User: Here are the two sequences.

Target, an antitoxin from the PVC group: MTTLSATTLRSRLFHVLKKASKAHVPFLVTSRGGDVVIISKDDYENLLETLELLSTPRVLKGVREAREDIKAGRTKSMKEIFGS

Starting minibinder: SFLREAIAQKDEPISLAEALNMFAVLRGLLERAIEEGTYDENRERFEFFAEHYAKMVRFAERHLSDFSPDQREEVRELLEDAPELLEEIREALQ

In silico complex, binder last:
Amino acid sequence: MTTLSATTLRSRLFHVLKKASKAHVPFLVTSRGGDVVIISKDDYENLLETLELLSTPRVLKGVREAREDIKAGRTKSMKEIFGS
Amino acid sequence: SFLREAIAQKDEPISLAEALNMFAVLRGLLERAIEEGTYDENRERFEFFAEHYAKMVRFAERHLSDFSPDQREEVRELLEDAPELLEEIREALQ
Repeated sequence: MTTLSATTLRSRLFHVLKKASKAHVPFLVTSRGGDVVIISKDDYENLLETLELLSTPRVLKGVREAREDIKAGRTKSMKEIFGS
Repeated sequence: SFLREAIAQKDEPISLAEALNMFAVLRGLLERAIEEGTYDENRERFEFFAEHYAKMVRFAERHLSDFSPDQREEVRELLEDAPELLEEIREALQ
């Protein structure tokens, strides 16, 4: 994680936003008022989705079930599930 | 977003276990956003998940017998919760 002061962030704002969004580089910004993490919106959404998946009791059970489903031909396309 | 990327792969097959995981994740993300009152802060994201949750509910209703015997009980539980959650979603989107 790249660390910078709030003063440095102010002077390099667009560079930091570009690196966070394009290169998925996380930044720790230090200040007297507290520390802040800057990450891309997509990385934040991925974290939330991962946490939700891991909080479901079926995460490990689902791995075994997926193998069984594939063997039995219990599959669907995203189009079949979500439509057009 | 892993969900957006997966859903965009329209012809990509997934196992019904994976579909059931997606059903549970969509439910959990929507419930959390409603409970925390955060749906307005990223309304486009909330609308995307709401749309796909509703589609998953309809798919599960029509295809319940395609799930394995063990999975059907989990699907029924998710479907039992769906009418109330859909109403809460509708109210949040007003």

Where do they meet?

Advisor: The binder covers the target's largely helical stretch from K41 to D69, a short strand at T75 to S77, and a helix from M78 to F82. All structures and outcomes here come from computation, with no experimental measurement. Each variant mutates the incumbent, the best binder so far, and is compared with it.

User: What does A17K do in the binder's second helix?

Advisor: Predicted affinity falls. Lysine adds a salt bridge to target E65, but the backbone hydrogen bond to target R58 goes, as do the contacts binder L20 and N21 make with that arginine. The long side chain probably disturbs a close fit.

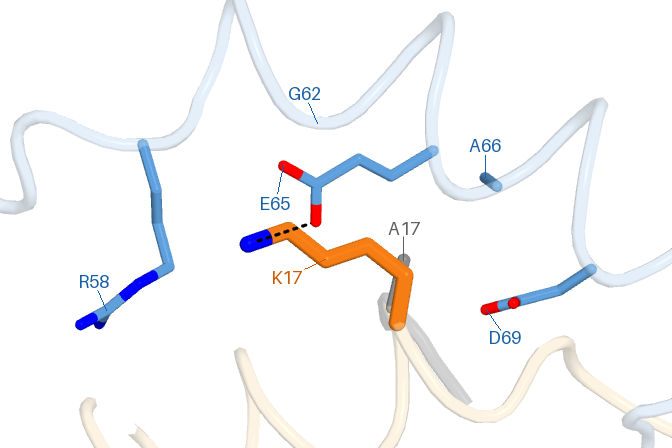
A17K near target R58, E65 and D69, with the old side chain gray, the new one orange and target residues blue. The close-ups each come from a single predicted structure, whose polar contacts are dashed; the text goes by what most predictions agree on, which may be fewer bonds.

User: And S15H, on the binder's strand?

Advisor: The modelled interaction gets much weaker. Serine nestles against target A66 and D69, whereas histidine lies against I70 and T75, and binder S68 loses target R74. The ring may be too large for the serine's place.

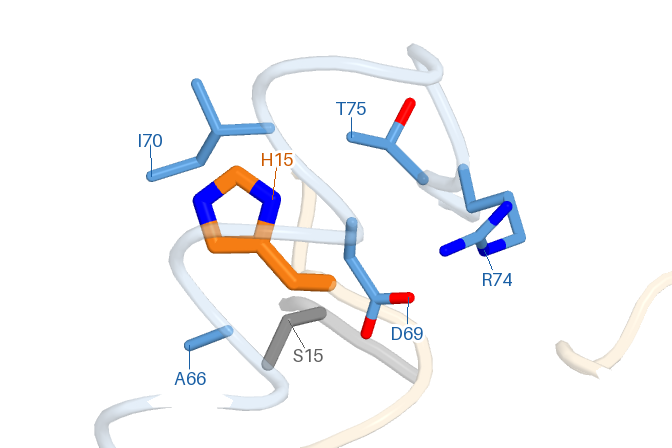
S15H with target A66, D69, I70 and T75.

User: What about D11Y, in the loop before that strand?

Advisor: Predicted affinity drops sharply, and no reliable binding arrangement emerges. The aspartate only grazes target S77, so its contacts don't explain this.

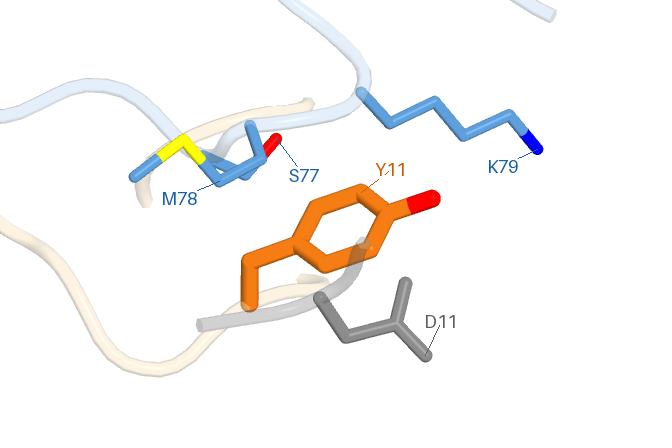
D11Y laid onto the incumbent's pose, near target S77, M78 and K79.

User: Suppose A17H, N21W and L29A come together in the second helix?

Advisor: The modelled interaction is far weaker, and the complex is uncertain. In the incumbent, A17 and N21 hydrogen-bond to target R58, while L29 rests on target E49 and E52. Crowding by two rings or lost leucine packing could each be responsible.

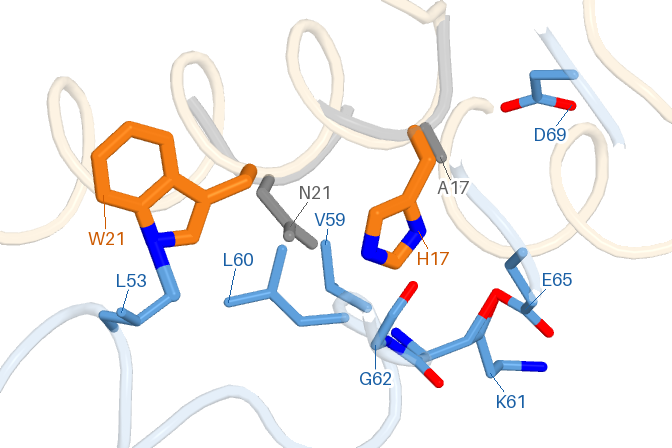
A17H and N21W near target V59, G62 and D69.

User: How does K55E fare in the third helix?

Advisor: It brings a large fall in predicted affinity, with no dependable placement. Lysine lies against target F82 and hydrogen-bonds to its backbone. Glutamate cannot donate that bond and may be repelled by the target's nearby C-terminus.

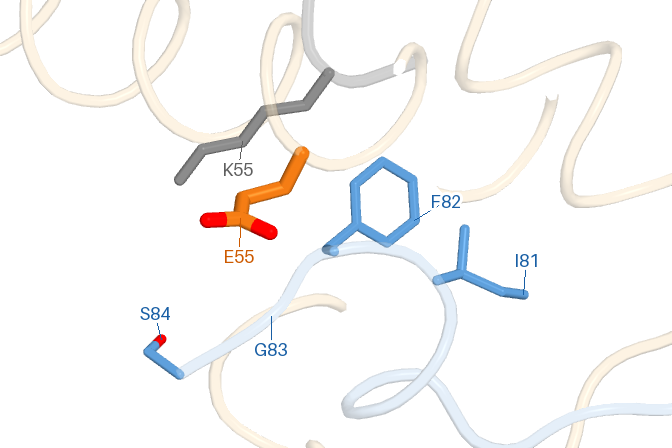
K55E beside target I81 to S84.

User: And A17G with V25L and R72Q?

Advisor: Predicted affinity rises, making this the incumbent. G17 keeps the backbone bonds to target R58 and D69, L25 covers target E52 and L53 as valine did, and Q72, like the arginine, has no lasting contact. Binder N21 gains a bond to target V59's backbone, and binder D70 a salt bridge to target K61. Glycine may allow a closer approach, but no mutation can be credited alone.

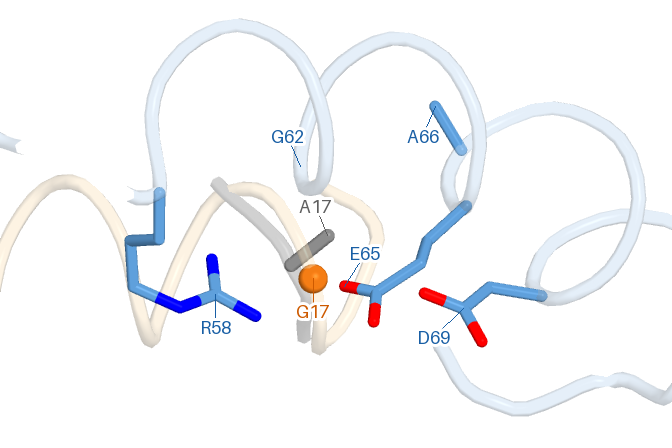
A17G with target R58, E65, A66 and D69.

User: What comes of F59Y, in the third helix?

Advisor: Predicted affinity is essentially unchanged, so F59 stays. Both rings lie on target E80 and I81. Tyrosine loses target K76, and its hydroxyl finds no partner on the target.

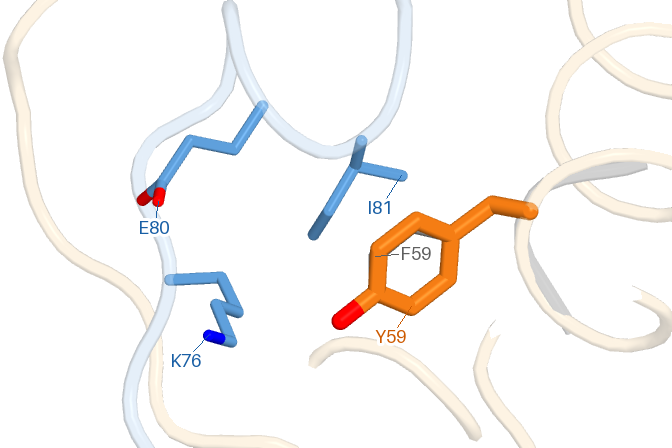
F59Y with target K76, E80 and I81.

User: And P13R, on the strand?

Advisor: The modelled interaction holds level, and proline is kept. It only brushes target T75 to S77, while arginine packs there, hydrogen-bonds to T75 and pairs with target E80. The cost of desolvating and ordering arginine may cancel those gains.

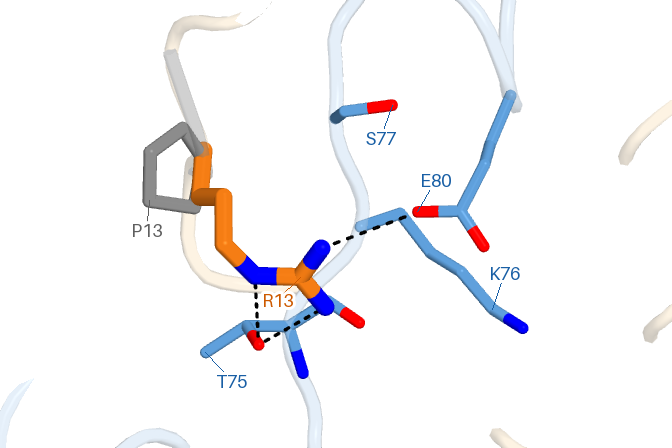
P13R with target T75, K76, S77 and E80.

User: What about A6L, in the first helix?

Advisor: Predicted affinity stays about the same, and the incumbent stands. Leucine settles against target M78, which alanine hardly reaches, but this extra nonpolar contact seems dispensable.

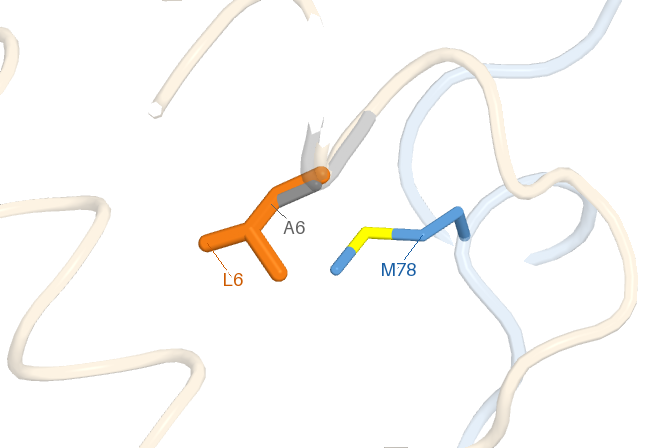
A6L beside target M78.

User: What happens with L3R, N21Q and D70R?

Advisor: The modelled interaction weakens greatly, leaving no trustworthy pose. In the incumbent, L3 rests on target E49, N21 bonds to target R58 and V59, and D70 pairs with target K61. Charge reversal at 70 or extra length at 21 might hurt, but the effects can't be separated.

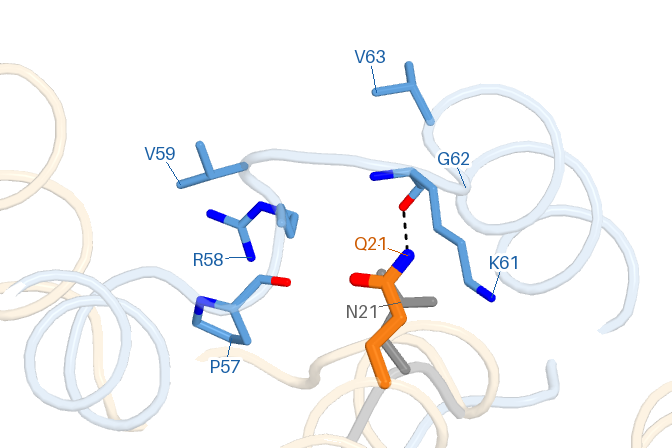
N21Q near target R58, V59 and G62.

User: And L20D, in the second helix?

Advisor: Predicted affinity falls steeply, and the binder's placement is unresolved. Leucine packs against target R58. Aspartate could in principle pair with arginine, but this spot apparently needs nonpolar surface, perhaps also for the binder's fold.

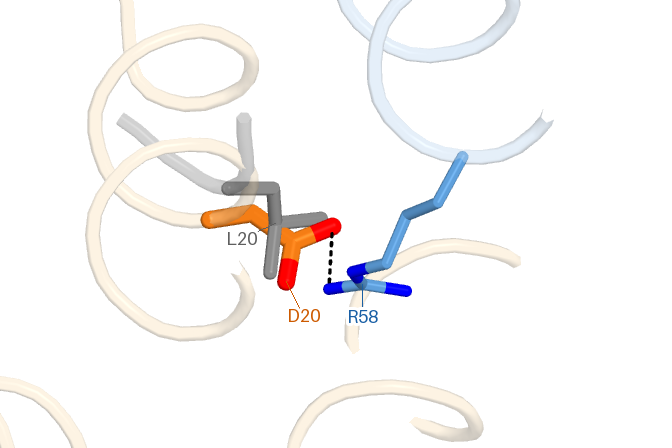
L20D beside target R58.

User: How about R32H, H52M and Q71Y together?

Advisor: The modelled interaction becomes much weaker, with no convincing complex. The incumbent's R32 forms a salt bridge with target E52, its H52 touches target F82, and its Q71 hydrogen-bonds to target E65 and D69. Disturbing any of these could contribute.

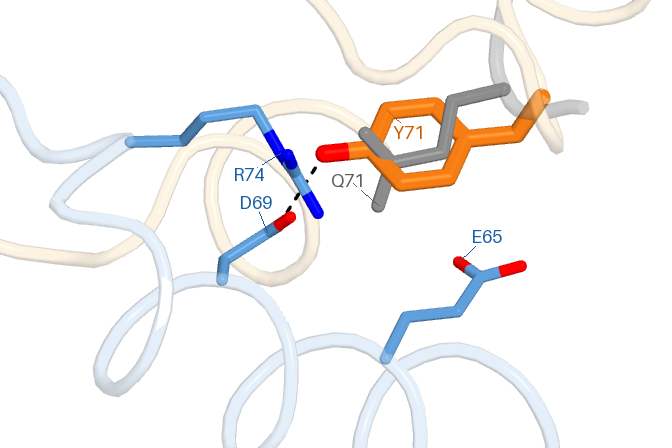
Q71Y near target E65, D69 and R74.

User: What does N21G do?

Advisor: The modelled interaction gets stronger, and this becomes the incumbent. Glycine gives up asparagine's hydrogen bonds to target R58 and V59. However, binder A24 now reaches R58 and binder F2 reaches target L53, though the binder's N-terminus loses some bonds. Removing the side chain plausibly lets the helices sit closer.

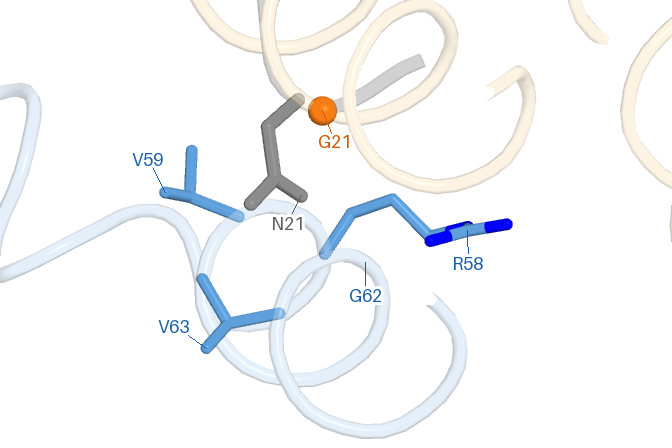
N21G with target R58, V59, G62 and V63.

User: And I14V, on the strand?

Advisor: Predicted affinity barely moves, so isoleucine remains. Valine keeps both the backbone pairing with target K76 and the packing on target M78 and I81. Either branched side chain seems adequate.

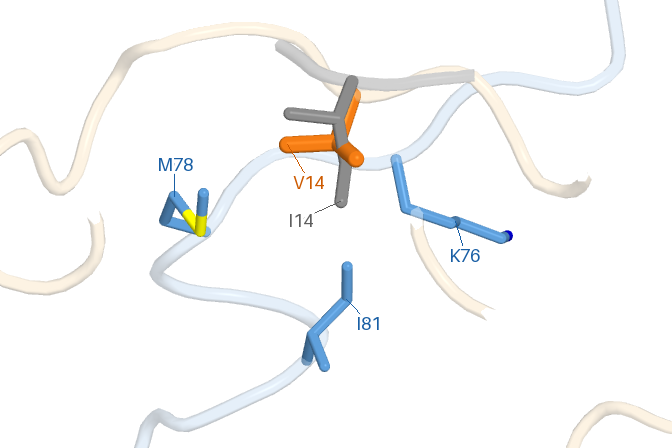
I14V with target K76, M78 and I81.

User: What about E12T, R32G and Q71S?

Advisor: Together they lower predicted affinity. T12 preserves the backbone bond to target M78, but G32 forfeits the salt bridge to target E52. S71 bonds to target R58 instead of E65 and D69, and binder G17 loses R58. The lost polar contacts are likely causes, though none is isolated.

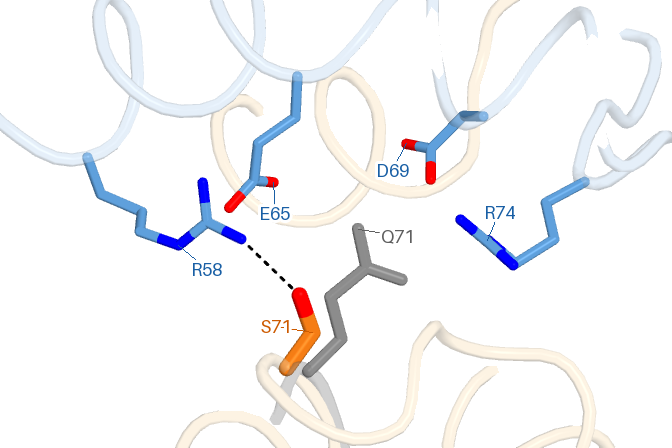
Q71S with target R58, E65 and D69.

User: And G21L?

Advisor: The modelled interaction gets far weaker. Leucine adds packing on target L53 and V59, where glycine makes little contact, yet binder F2 loses L53 and binder A24 loses target R58. It probably wedges the helices apart, consistent with every larger residue tried here doing worse than glycine.

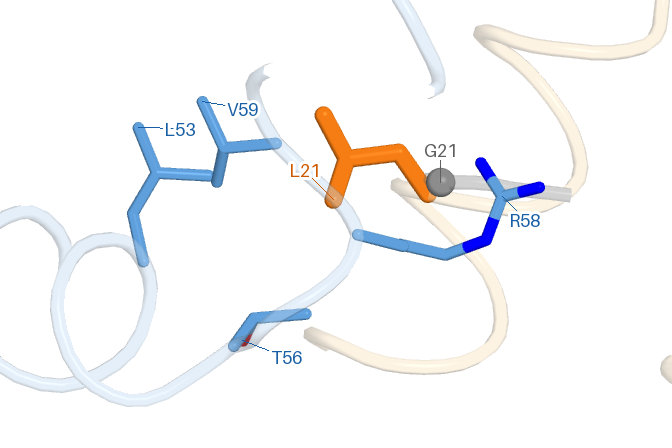
G21L with target L53, R58 and V59.

User: What follows from K10G, in the loop after the first helix?

Advisor: Predicted affinity falls. The backbone bonds to target M78 and K79 survive, so local contacts don't explain it. Glycine may loosen the loop, and farther away binder L29 loses target E49.

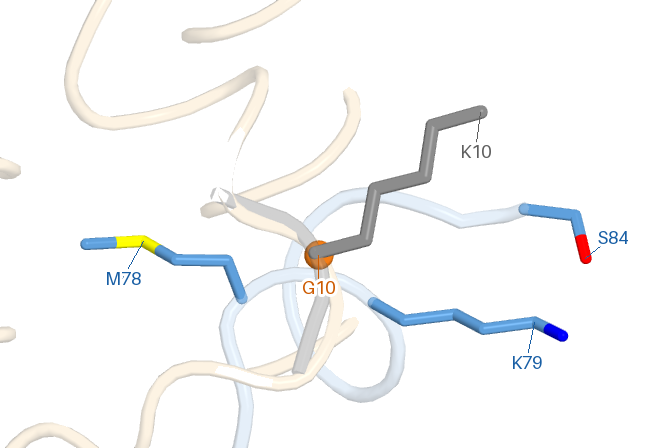
K10G near target M78, K79 and S84.

User: And L29Q, in the second helix?

Advisor: The modelled interaction weakens. Leucine spans target E49 and E52, while glutamine keeps only E52, and binder F2 loses target L53. The glutamates' carbon stems seem to suit a nonpolar neighbor.

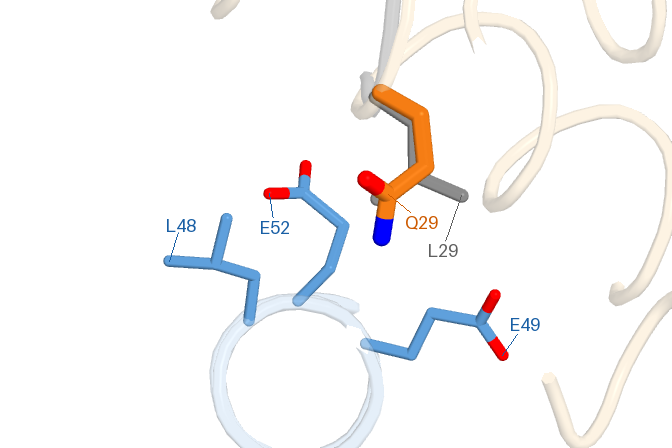
L29Q with target L48, E49 and E52.

User: Which design is best overall?

Advisor: The incumbent carrying A17G, N21G, V25L and R72Q. Its predicted affinity is far higher than the start's, and its interface is modelled with confidence.

Its sequence: SFLREAIAQKDEPISLGEALGMFALLRGLLERAIEEGTYDENRERFEFFAEHYAKMVRFAERHLSDFSPDQQEEVRELLEDAPELLEEIREALQ

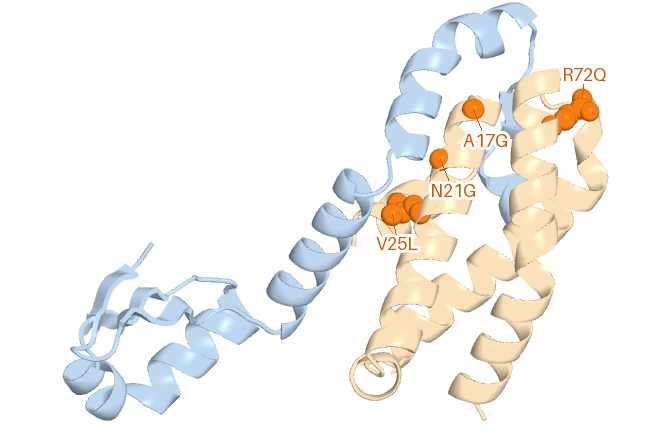
The whole final complex, with the target pale blue, the binder pale orange and side chains that differ from the start as orange spheres.

User: So what does this target want from a binder?

Advisor: The predictions favor small residues facing the target's R58 to D69 helix: serine at binder position 15, glycine at 21, and glycine or alanine at 17. Around them they favor leucine at 20 against target R58, and at 29 against target E49 and E52.

Binder residues 10, 12, 14 and 16 pair through their backbones with the target's R74 to K79 stretch. Target M78, I81 and F82 are covered by nonpolar side chains, including binder I14, M22, L26, M56 and F59, with binder K55 bonding to F82's backbone. Binder R32 and Q71 look worth keeping for the target's acidic residues, though they change only in combinations.

The predictions disfavor bulk at binder positions 15, 17 and 21, acids at 20 and 55, glutamine at 29, glycine at 10 and tyrosine at 11. Added contacts at 6 and 13 bring no predicted gain, so close fit appears to matter more than extra contacts.